# Substitutions in an antibody Fv against a cold-shock protein

Target, a cold-shock protein from Nocardia wallacei: MNEGVVKFFHQQKGYGFIQRPGEPDLFVHYSGLRDKDPSWIRTGQRVRFGIRDGLRGPVAVDVHRAVAPAETPPT

Starting Fv, numbered sequentially along each chain: VH: QITLKESGPTLVKPTQTLTLTCTVSGFSVTEIGVHWIRQPPGKALEWLGVIFRRGSTDYNAAFMSRLTITKDNSKNQVVLTMNNMDPVDTATYYCARLGDDNFFLYYWGQGTLVTVSS VL: DIQMTQSPSSLSASVGDRVTITCKASQDVFDLFAWYQQKPGKAPKLLIYDITSRETGVPDRFSGSGYGTDFTFTISSLQPEDIATYFCQQSLKIETTFGQGTKLEIK

In silico complex, binder last:
């Protein structure tokens, strides 16, 4: 289970990079999103993803929004 | 099994509006986007545009002034509308979808030839 | 817009020959590059994706190589059923583009 923050995503081109703590930036392409729809992905979005080996290094796959841990109310 | 099938008129007169429907099966248009591509006889494939699962669209800049892609989620259909048709728009029109495990168009319809002439 | 230029436009070869087709992109397309086969009257069929990966069911006589902007498609031993037009594609941008095609014929 991998988690990171979108460093940037160029909406018109359809690709960008994910920042990971202590790791190099990870390439993300719109077709590597879980739903293959780039309309939601933007700078600062927390994401979870898989990693696949590419010829020029790792690439993100199955990328989707990470849900922040909810604070459960007393009720 | 995943299928896409284009339907609509095969003959259109110059200046008329072309409307083509892509009916998909084996997946939902609410799960993944559908692309339109055309191929003039003996020429290169030309990507026309895409409608994504949430309804946003992107178009080939050369066609964007006269091209609209819409969808009907309940009918599992994607519709291409192209205004002001010209004989140079004579082509086979395909709808297609990305593959599950790669970043490329894997699933294609059979295509429909649209002839634009008087 | 990324231009994809194939060479040659047409090619005639004998059964058993090694066939090579090249494609040049106007900018670096990373690994987002594919080859398609299209037989007359049929939709394109994805053969090679991510430059070098064969799609399921594609014979191993088909291969791809390349880096950055320069890509090569090879048929190691041409078979009669390989008569088709072959296209390269960049899929880096949402506005994907295709090469003009190489028509392959058997002598």
């Amino acid at each position: 289970m991998n988690e990171g923050v979108v460093k940037f995503f160029h909406q018109q081109k359809g690709y960008g990079f994910i920042q990971r703590p202590g790791e190099p930036d990870l390439f993300v392409h719109y077709s590597g999103l879980r739903d293959k729809d780039p309309s939601w992905i933007r700078t600062g979005q927390r994401v979870r993803f898989g990693i696949r080996d590419g010829l020029r290094g790792p690439v993100a796959v199955d990328v989707h929004r990470a849900v922040a841990p909810a604070e459960t109310p007393p009720t | 099994q995943i299928t896409l099938k284009e339907s609509g008129p095969t003959l259109v007169k110059p200046t008329q509006t072309l409307t083509l429907t892509c009916t998909v099966s084996g997946f939902s248009v609410t799960e993944i986007g559908v692309h339109w591509i055309r191929q003039p006889p003996g020429k290169a494939l030309e990507w026309l545009g895409v409608i994504f699962r949430r309804g946003s669209t992107d178009y080939n800049a050369a066609f964007m002034s006269r091209l609209t892609i819409t969808k009907d989620n309940s009918k599992n259909q994607v519709v291409l509308t192209m205004n002001n048709m010209d004989p140079v728009d004579t082509a086979t029109y395909y709808c297609a979808r990305l593959g599950d495990d790669n970043f490329f168009l894997y699933y294609w319809g059979q295509g429909t030839l649209v002839t634009v002439s008087s | 817009d990324i231009q994809m230029t194939q060479s040659p436009s047409s090619l005639s070869a004998s059964v058993g020959d090694r066939v090579t087709i090249t494609c040049k992109a106007s900018q670096d397309v990373f690994d987002l590059f594919a080859w398609y086969q299209q037989k007359p009257g049929k939709a394109p069929k994805l053969l090679i994706y991510d430059i070098t990966s064969r799609e399921t069911g594609v014979p191993d006589r088909f291969s791809g190589s390349g880096y950055g902007t320069d890509f090569t498609f090879t048929i190691s031993s041409l078979q009669p059923e390989d008569i088709a037009t072959y296209f390269c594609q960049q899929s880096l941008k949402i506005e994907t583009t295709f090469g003009q095609g190489t028509k392959l014929e058997i002598k």

All structures and effects on binding here are computed, not measured.

## Trial 1: Heavy-chain G99S

Problem: Would you expect G99S to help this binder engage the target?

Solution: Yes, it is predicted to help. Like glycine, Ser99 in CDR-H3 only grazes target Lys36, so the contacts do not explain the gain. This variant becomes the running best.

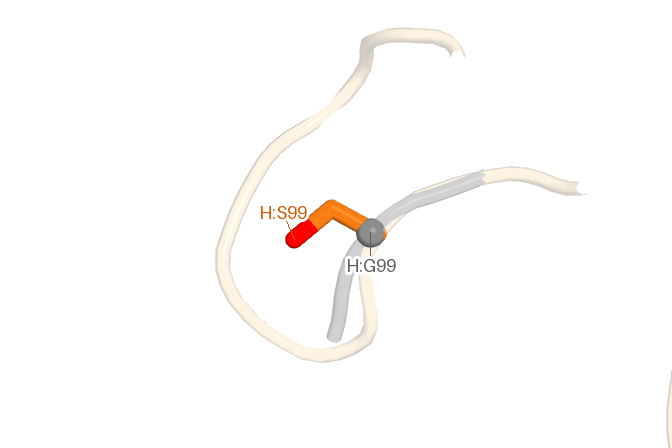
Heavy-chain G99S, with the old residue gray and the new orange; target residues, blue in other close-ups, are too distant to appear. Dashes in these pictures mark polar contacts in a single prediction; only those that persist from model to model count as bonds in the text.

## Trial 2: Light-chain D31W

Problem: Will D31W let the modelled binder engage the target more strongly?

Solution: No, much less strongly, by prediction. Asp31 in CDR-L1 hydrogen-bonds to the backbone of target Leu55. Tryptophan instead touches target Phe27, Arg56 and Val59, which apparently cannot replace that bond. Asp31 stays.

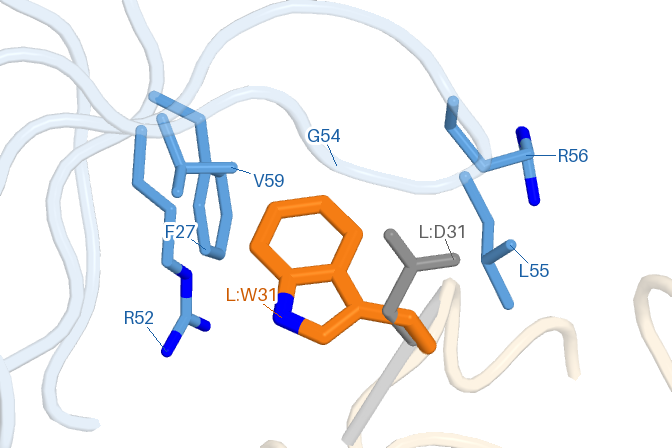
Light-chain D31W with target Phe27, Leu55, Arg56 and Val59.

## Trial 3: Heavy-chain F103D

Problem: Is predicted binding impaired by F103D?

Solution: Yes, severely. Phe103 in CDR-H3 lies against target Ser31, Gly32, Arg52 and Val59, whereas the variant cannot be placed reliably. A small, charged side chain probably cannot cover this patch, even with an arginine nearby. Phe103 stays.

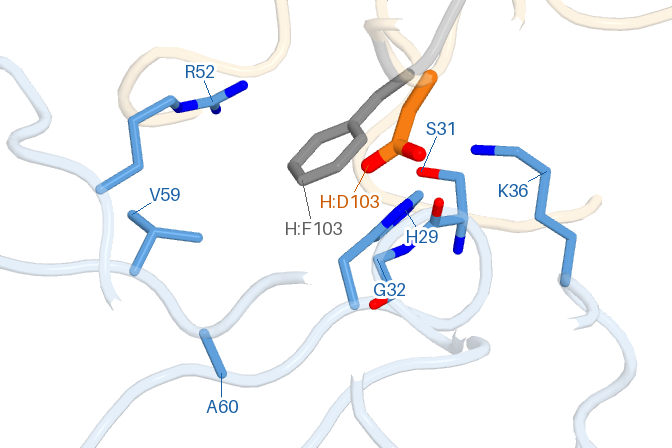
Heavy-chain F103D overlaid on the earlier pose, with target Ser31, Gly32, Arg52 and Val59.

## Trial 4: Light-chain I94Q

Problem: Is predicted binding preserved, improved, or reduced following I94Q?

Solution: Greatly reduced. Ile94 in CDR-L3 shares a backbone hydrogen bond with target Lys13 and nestles against target Lys13, Gly14 and Tyr30. The variant's placement is uncertain, but isoleucine's particular nonpolar shape may matter. Ile94 stays.

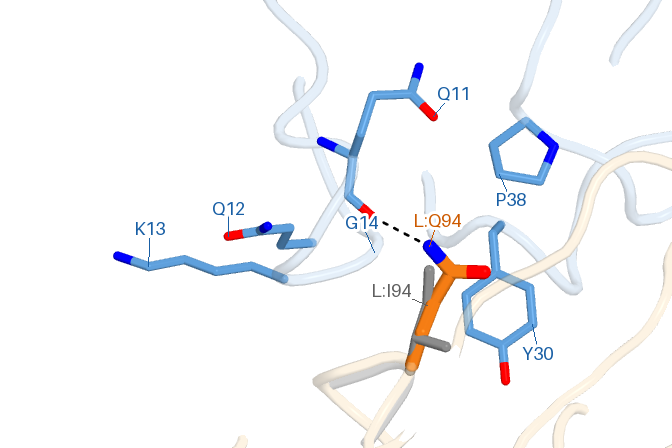
Light-chain I94Q with target Lys13, Gly14 and Tyr30.

## Trial 5: Heavy-chain F52S and S99E

Problem: Is the F52S/S99E variant a gain or a loss for predicted binding?

Solution: Seemingly a large loss, with no dependable pose. Phe52 in CDR-H2 rests on target Tyr30, Asp37 and Pro38, while heavy-chain Ser99 merely brushes target Lys36. Losing the ring is a plausible cause, though the added charge could contribute. Neither substitution is kept.

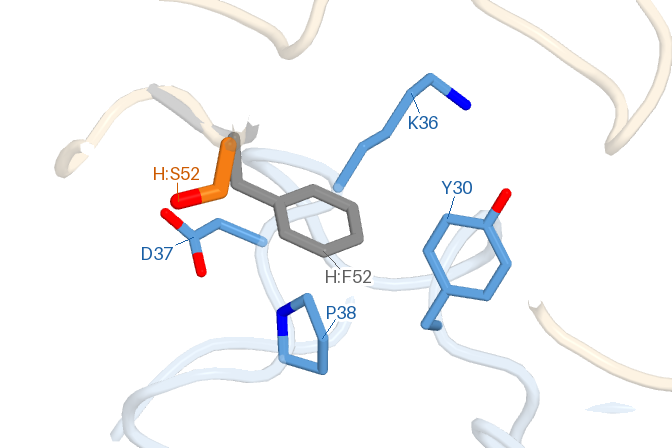
Heavy-chain F52S overlaid on the earlier pose, with target Tyr30, Asp37 and Pro38.

## Trial 6: Light-chain L32F and I94V

Problem: Would you expect L32F with I94V to help engagement?

Solution: No, the pair is predicted to hinder it greatly. Phe32 in CDR-L1 retains leucine's contacts with target Phe27 and His29. Val94 keeps the backbone bond and touches target Tyr30, but loses packing against target Lys13 and Gly14. Light-chain Leu92 also loses target Phe27. Valine may be too short or phenylalanine too bulky, and both are dropped.

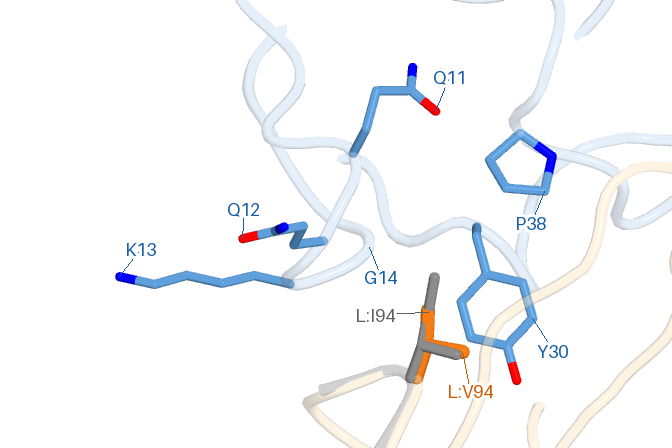
Light-chain I94V with target Lys13, Gly14 and Tyr30.

## Trial 7: Light-chain T52F

Problem: Will T52F let the modelled binder engage more strongly?

Solution: No, less strongly in the prediction. Thr52 in CDR-L2 scarcely reaches target Leu55, whereas phenylalanine packs against it. Meanwhile, light-chain Phe30 gains contact with target Arg56 and light-chain Leu92 loses target Phe27, suggesting an unhelpful shift. Thr52 stays.

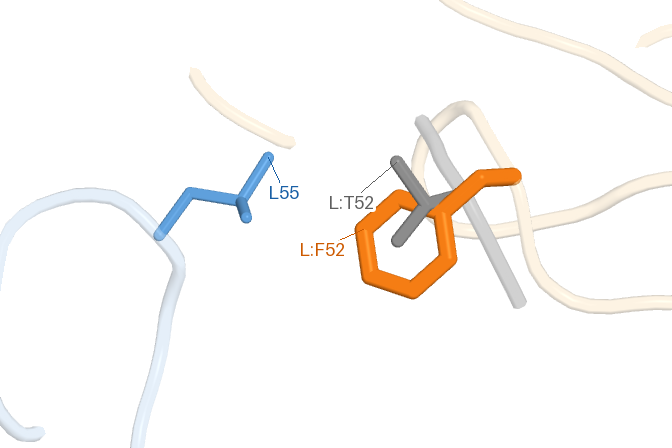
Light-chain T52F with target Leu55.

## Trial 8: Heavy-chain F52K and light-chain D31W

Problem: Is predicted binding impaired by F52K with D31W?

Solution: Yes, badly, and no reliable pose emerges. The pair removes both the ring against target Tyr30 and Pro38 and the aspartate bonded to target Leu55. D31W is damaging alone, so lysine's share is unknown. The running best stands.

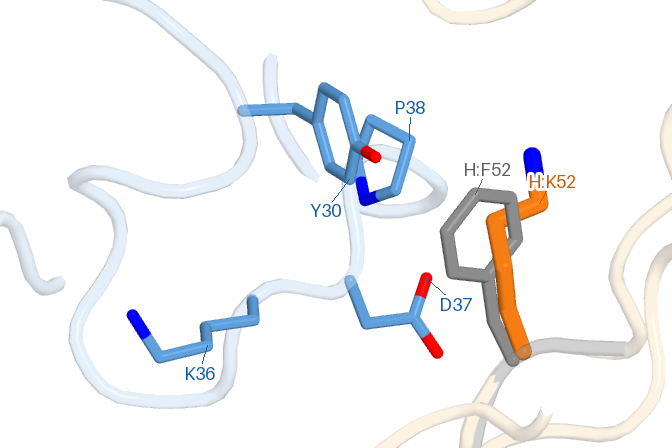
Heavy-chain F52K overlaid on the earlier pose, with target Tyr30, Asp37 and Pro38.

## Trial 9: Heavy-chain F103L and light-chain K93E

Problem: Is predicted binding preserved, improved, or reduced following F103L and K93E?

Solution: Reduced. Of the ring's partners, Leu103 retains only target Ser31, and heavy-chain Leu98 loses target Tyr30 and Ser31. Glu93 in CDR-L3 touches target Lys13, as lysine does, without forming a salt bridge. Thinner CDR-H3 packing may be responsible, but neither substitution is isolated. Both are dropped.

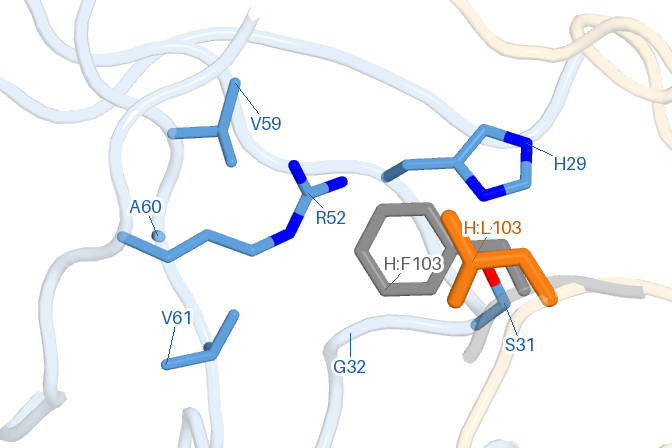
Heavy-chain F103L with target Ser31, Gly32, Arg52 and Val59.

## Trial 10: Heavy-chain F52M and light-chain S91T

Problem: In your view, is F52M with S91T a predicted gain or loss?

Solution: Seemingly a steep loss, leaving the pose unresolved. Flexible methionine may poorly mimic the flat ring against target Tyr30 and Pro38. Alternatively, threonine's extra methyl may crowd CDR-L3, where Ser91's backbone hydrogen-bonds to target His29. Neither is kept.

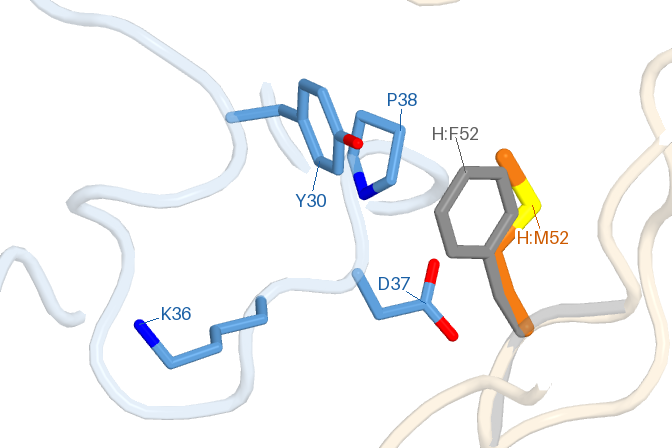
Heavy-chain F52M overlaid on the earlier pose, with target Tyr30, Asp37 and Pro38.

## Trial 11: Heavy-chain S56L and light-chain L32S

Problem: Would you expect S56L with L32S to help engagement?

Solution: No, they are expected to hinder it sharply. Ser56 in CDR-H2 only skims target Asp37 and Ser39, while light-chain Leu32 sits against target Phe27 and His29. Serine probably covers those rings poorly, but without a trustworthy pose or separate trials the cause remains open. The running best stands.

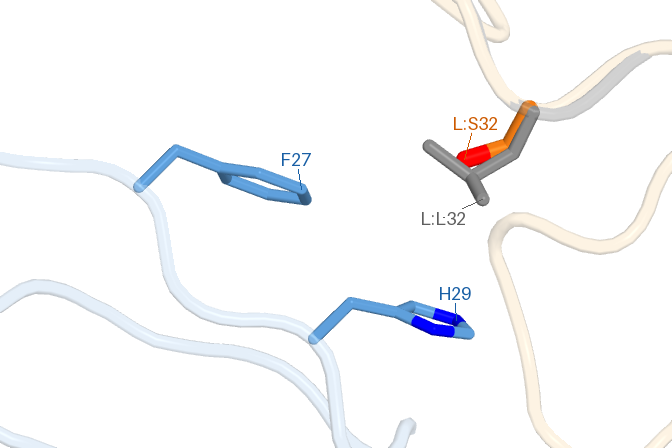
Light-chain L32S overlaid on the earlier pose, with target Phe27 and His29.

## Trial 12: Light-chain L92G and I94L

Problem: Will L92G with I94L let the modelled binder engage more strongly?

Solution: No, far less strongly, and the predicted placement is uncertain. Leu92 in CDR-L3 contacts target Tyr15 and Phe27, and its backbone bonds to target His29. Glycine removes the side chain and may loosen the loop, while Leu94 alters the branching beside target Lys13. Both are dropped.

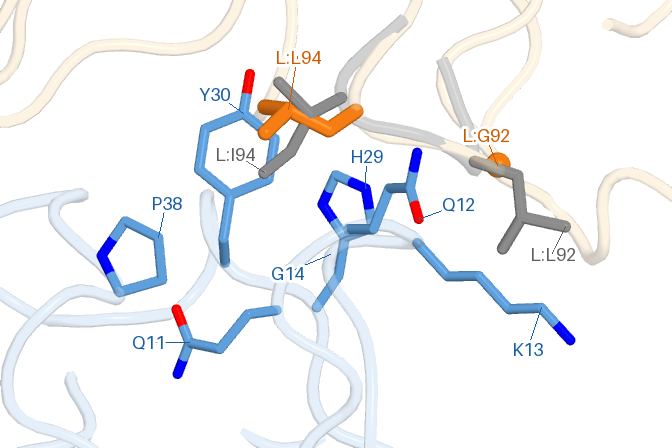
Light-chain I94L and L92G with target Lys13, Gly14, His29 and Tyr30.

## Trial 13: Heavy-chain R53H and light-chain L92I

Problem: Is predicted binding impaired by R53H with L92I?

Solution: Yes, greatly. Arg53 in CDR-H2 forms a salt bridge with target Asp35 and a backbone hydrogen bond to target Asp37. Histidine still touches both but trades those bonds for a hydrogen bond to Asp35. Ile92 keeps leucine's contacts, which points toward the lost charge without proving it. Neither is kept.

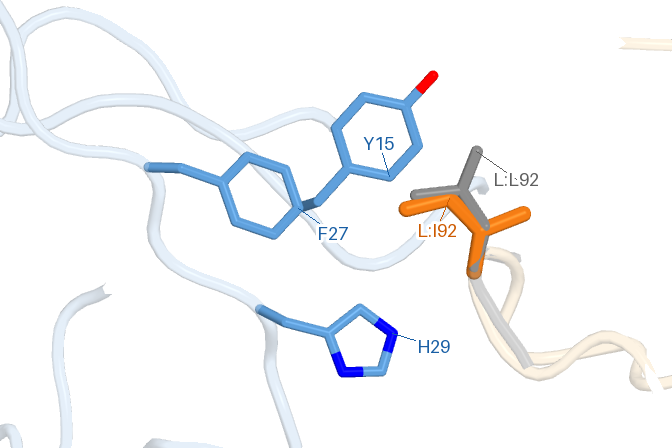
Light-chain L92I with target Tyr15, Phe27 and His29.

## Trial 14: Light-chain D28W and K93F

Problem: Is predicted binding preserved, improved, or reduced following D28W and K93F?

Solution: Improved. In CDR-L1, Trp28 exchanges aspartate's salt bridge with target Arg56 for packing against it. In CDR-L3, Phe93 retains target Lys13 and adds target Tyr15. Aromatic rings often suit positively charged neighbours, so either substitution could be helping.

Elsewhere, light-chain Asp31 and Ile51 gain contact with target Arg56, and light-chain Phe30 with target Phe17. Light-chain Tyr67 loses its hydrogen bond to target Arg56, while heavy-chain Arg54 and Leu98 lose target Trp40 and Lys36, respectively. Both substitutions join the running best.

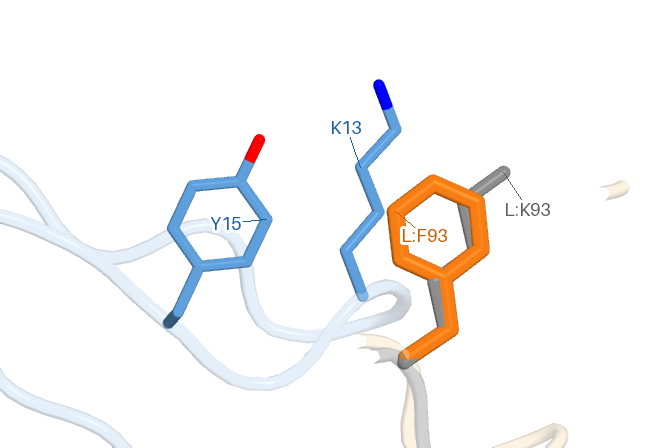
Light-chain K93F with target Lys13 and Tyr15.

## Trial 15: Light-chain F30R and S91A

Problem: Would you call F30R with S91A a gain or a loss for predicted binding?

Solution: Seemingly a gain. Phe30 in CDR-L1 touches target Phe17 and Phe27. Arginine keeps the latter contact and hydrogen-bonds to the backbone of target Pro58, while its own backbone bonds to target Arg56. Ala91 preserves serine's backbone bond to target His29. The new bonds may explain the gain, although alanine could contribute. Both enter the running best.

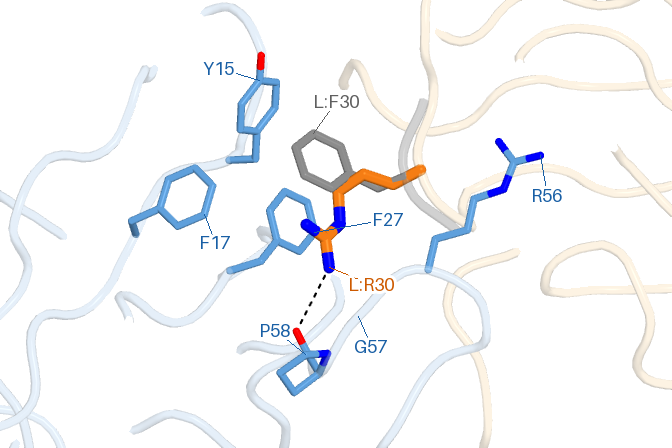
Light-chain F30R with target Phe17, Phe27, Arg56 and Pro58.

## Trial 16: Light-chain I94Q

Problem: Would you expect I94Q to help the updated running best engage the target?

Solution: No, it is again predicted to hinder engagement greatly. Gln94 keeps the backbone bond to target Lys13 and touches target Gly14 and Tyr30, but no longer packs against Lys13. Light-chain Leu32 also loses target His29. The backbone bond apparently cannot compensate for a poorer side-chain fit. Ile94 stays.

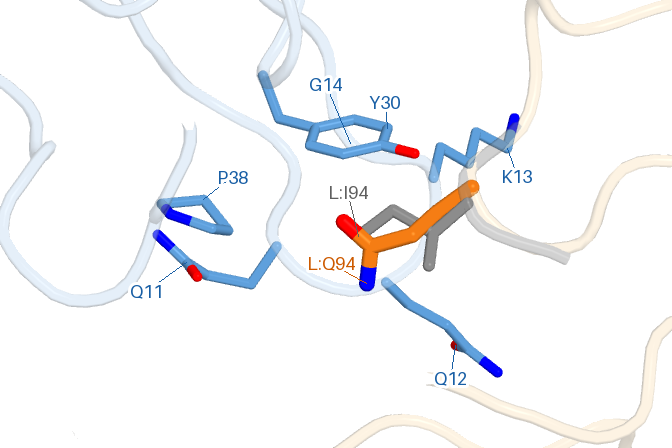
Light-chain I94Q with target Lys13, Gly14 and Tyr30.

## The overall best

The best design carries heavy-chain G99S and light-chain D28W, F30R, S91A and K93F. It is predicted to bind far better than the start, with a confidently modelled interface.

Final sequence: VH: QITLKESGPTLVKPTQTLTLTCTVSGFSVTEIGVHWIRQPPGKALEWLGVIFRRGSTDYNAAFMSRLTITKDNSKNQVVLTMNNMDPVDTATYYCARLSDDNFFLYYWGQGTLVTVSS VL: DIQMTQSPSSLSASVGDRVTITCKASQWVRDLFAWYQQKPGKAPKLLIYDITSRETGVPDRFSGSGYGTDFTFTISSLQPEDIATYFCQQALFIETTFGQGTKLEIK

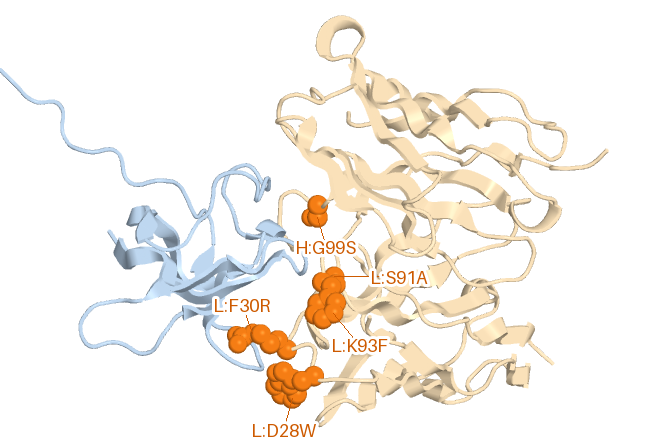
The final complex, with the target pale blue, the binder pale orange and side chains that differ from the start as orange spheres.

## What this target wants

The predictions favor closely fitted nonpolar side chains: heavy-chain Phe103 over target Ser31, Gly32, Arg52 and Val59, and light-chain Ile94 against target Lys13, Gly14 and Tyr30. Paired substitutions suggest, less firmly, keeping the ring of heavy-chain Phe52 by target Tyr30, and light-chain Leu32 and Leu92 by target Phe27.

Around these, the favored design sets heavy-chain Arg53 and Arg54 against target Asp35 and Asp37, and light-chain Asp31 against the backbone of target Leu55. Predicted gains come with heavy-chain Ser99, with light-chain aromatics at 28 and 93 beside target Arg56 and Lys13, and with hydrogen-bonding Arg30 paired with small Ala91 in the light chain.

The predictions disfavor shrinking the heavy-chain rings, reshaping light-chain Ile94, or placing bulky aromatics at light-chain 31 or 52, even where they add contacts.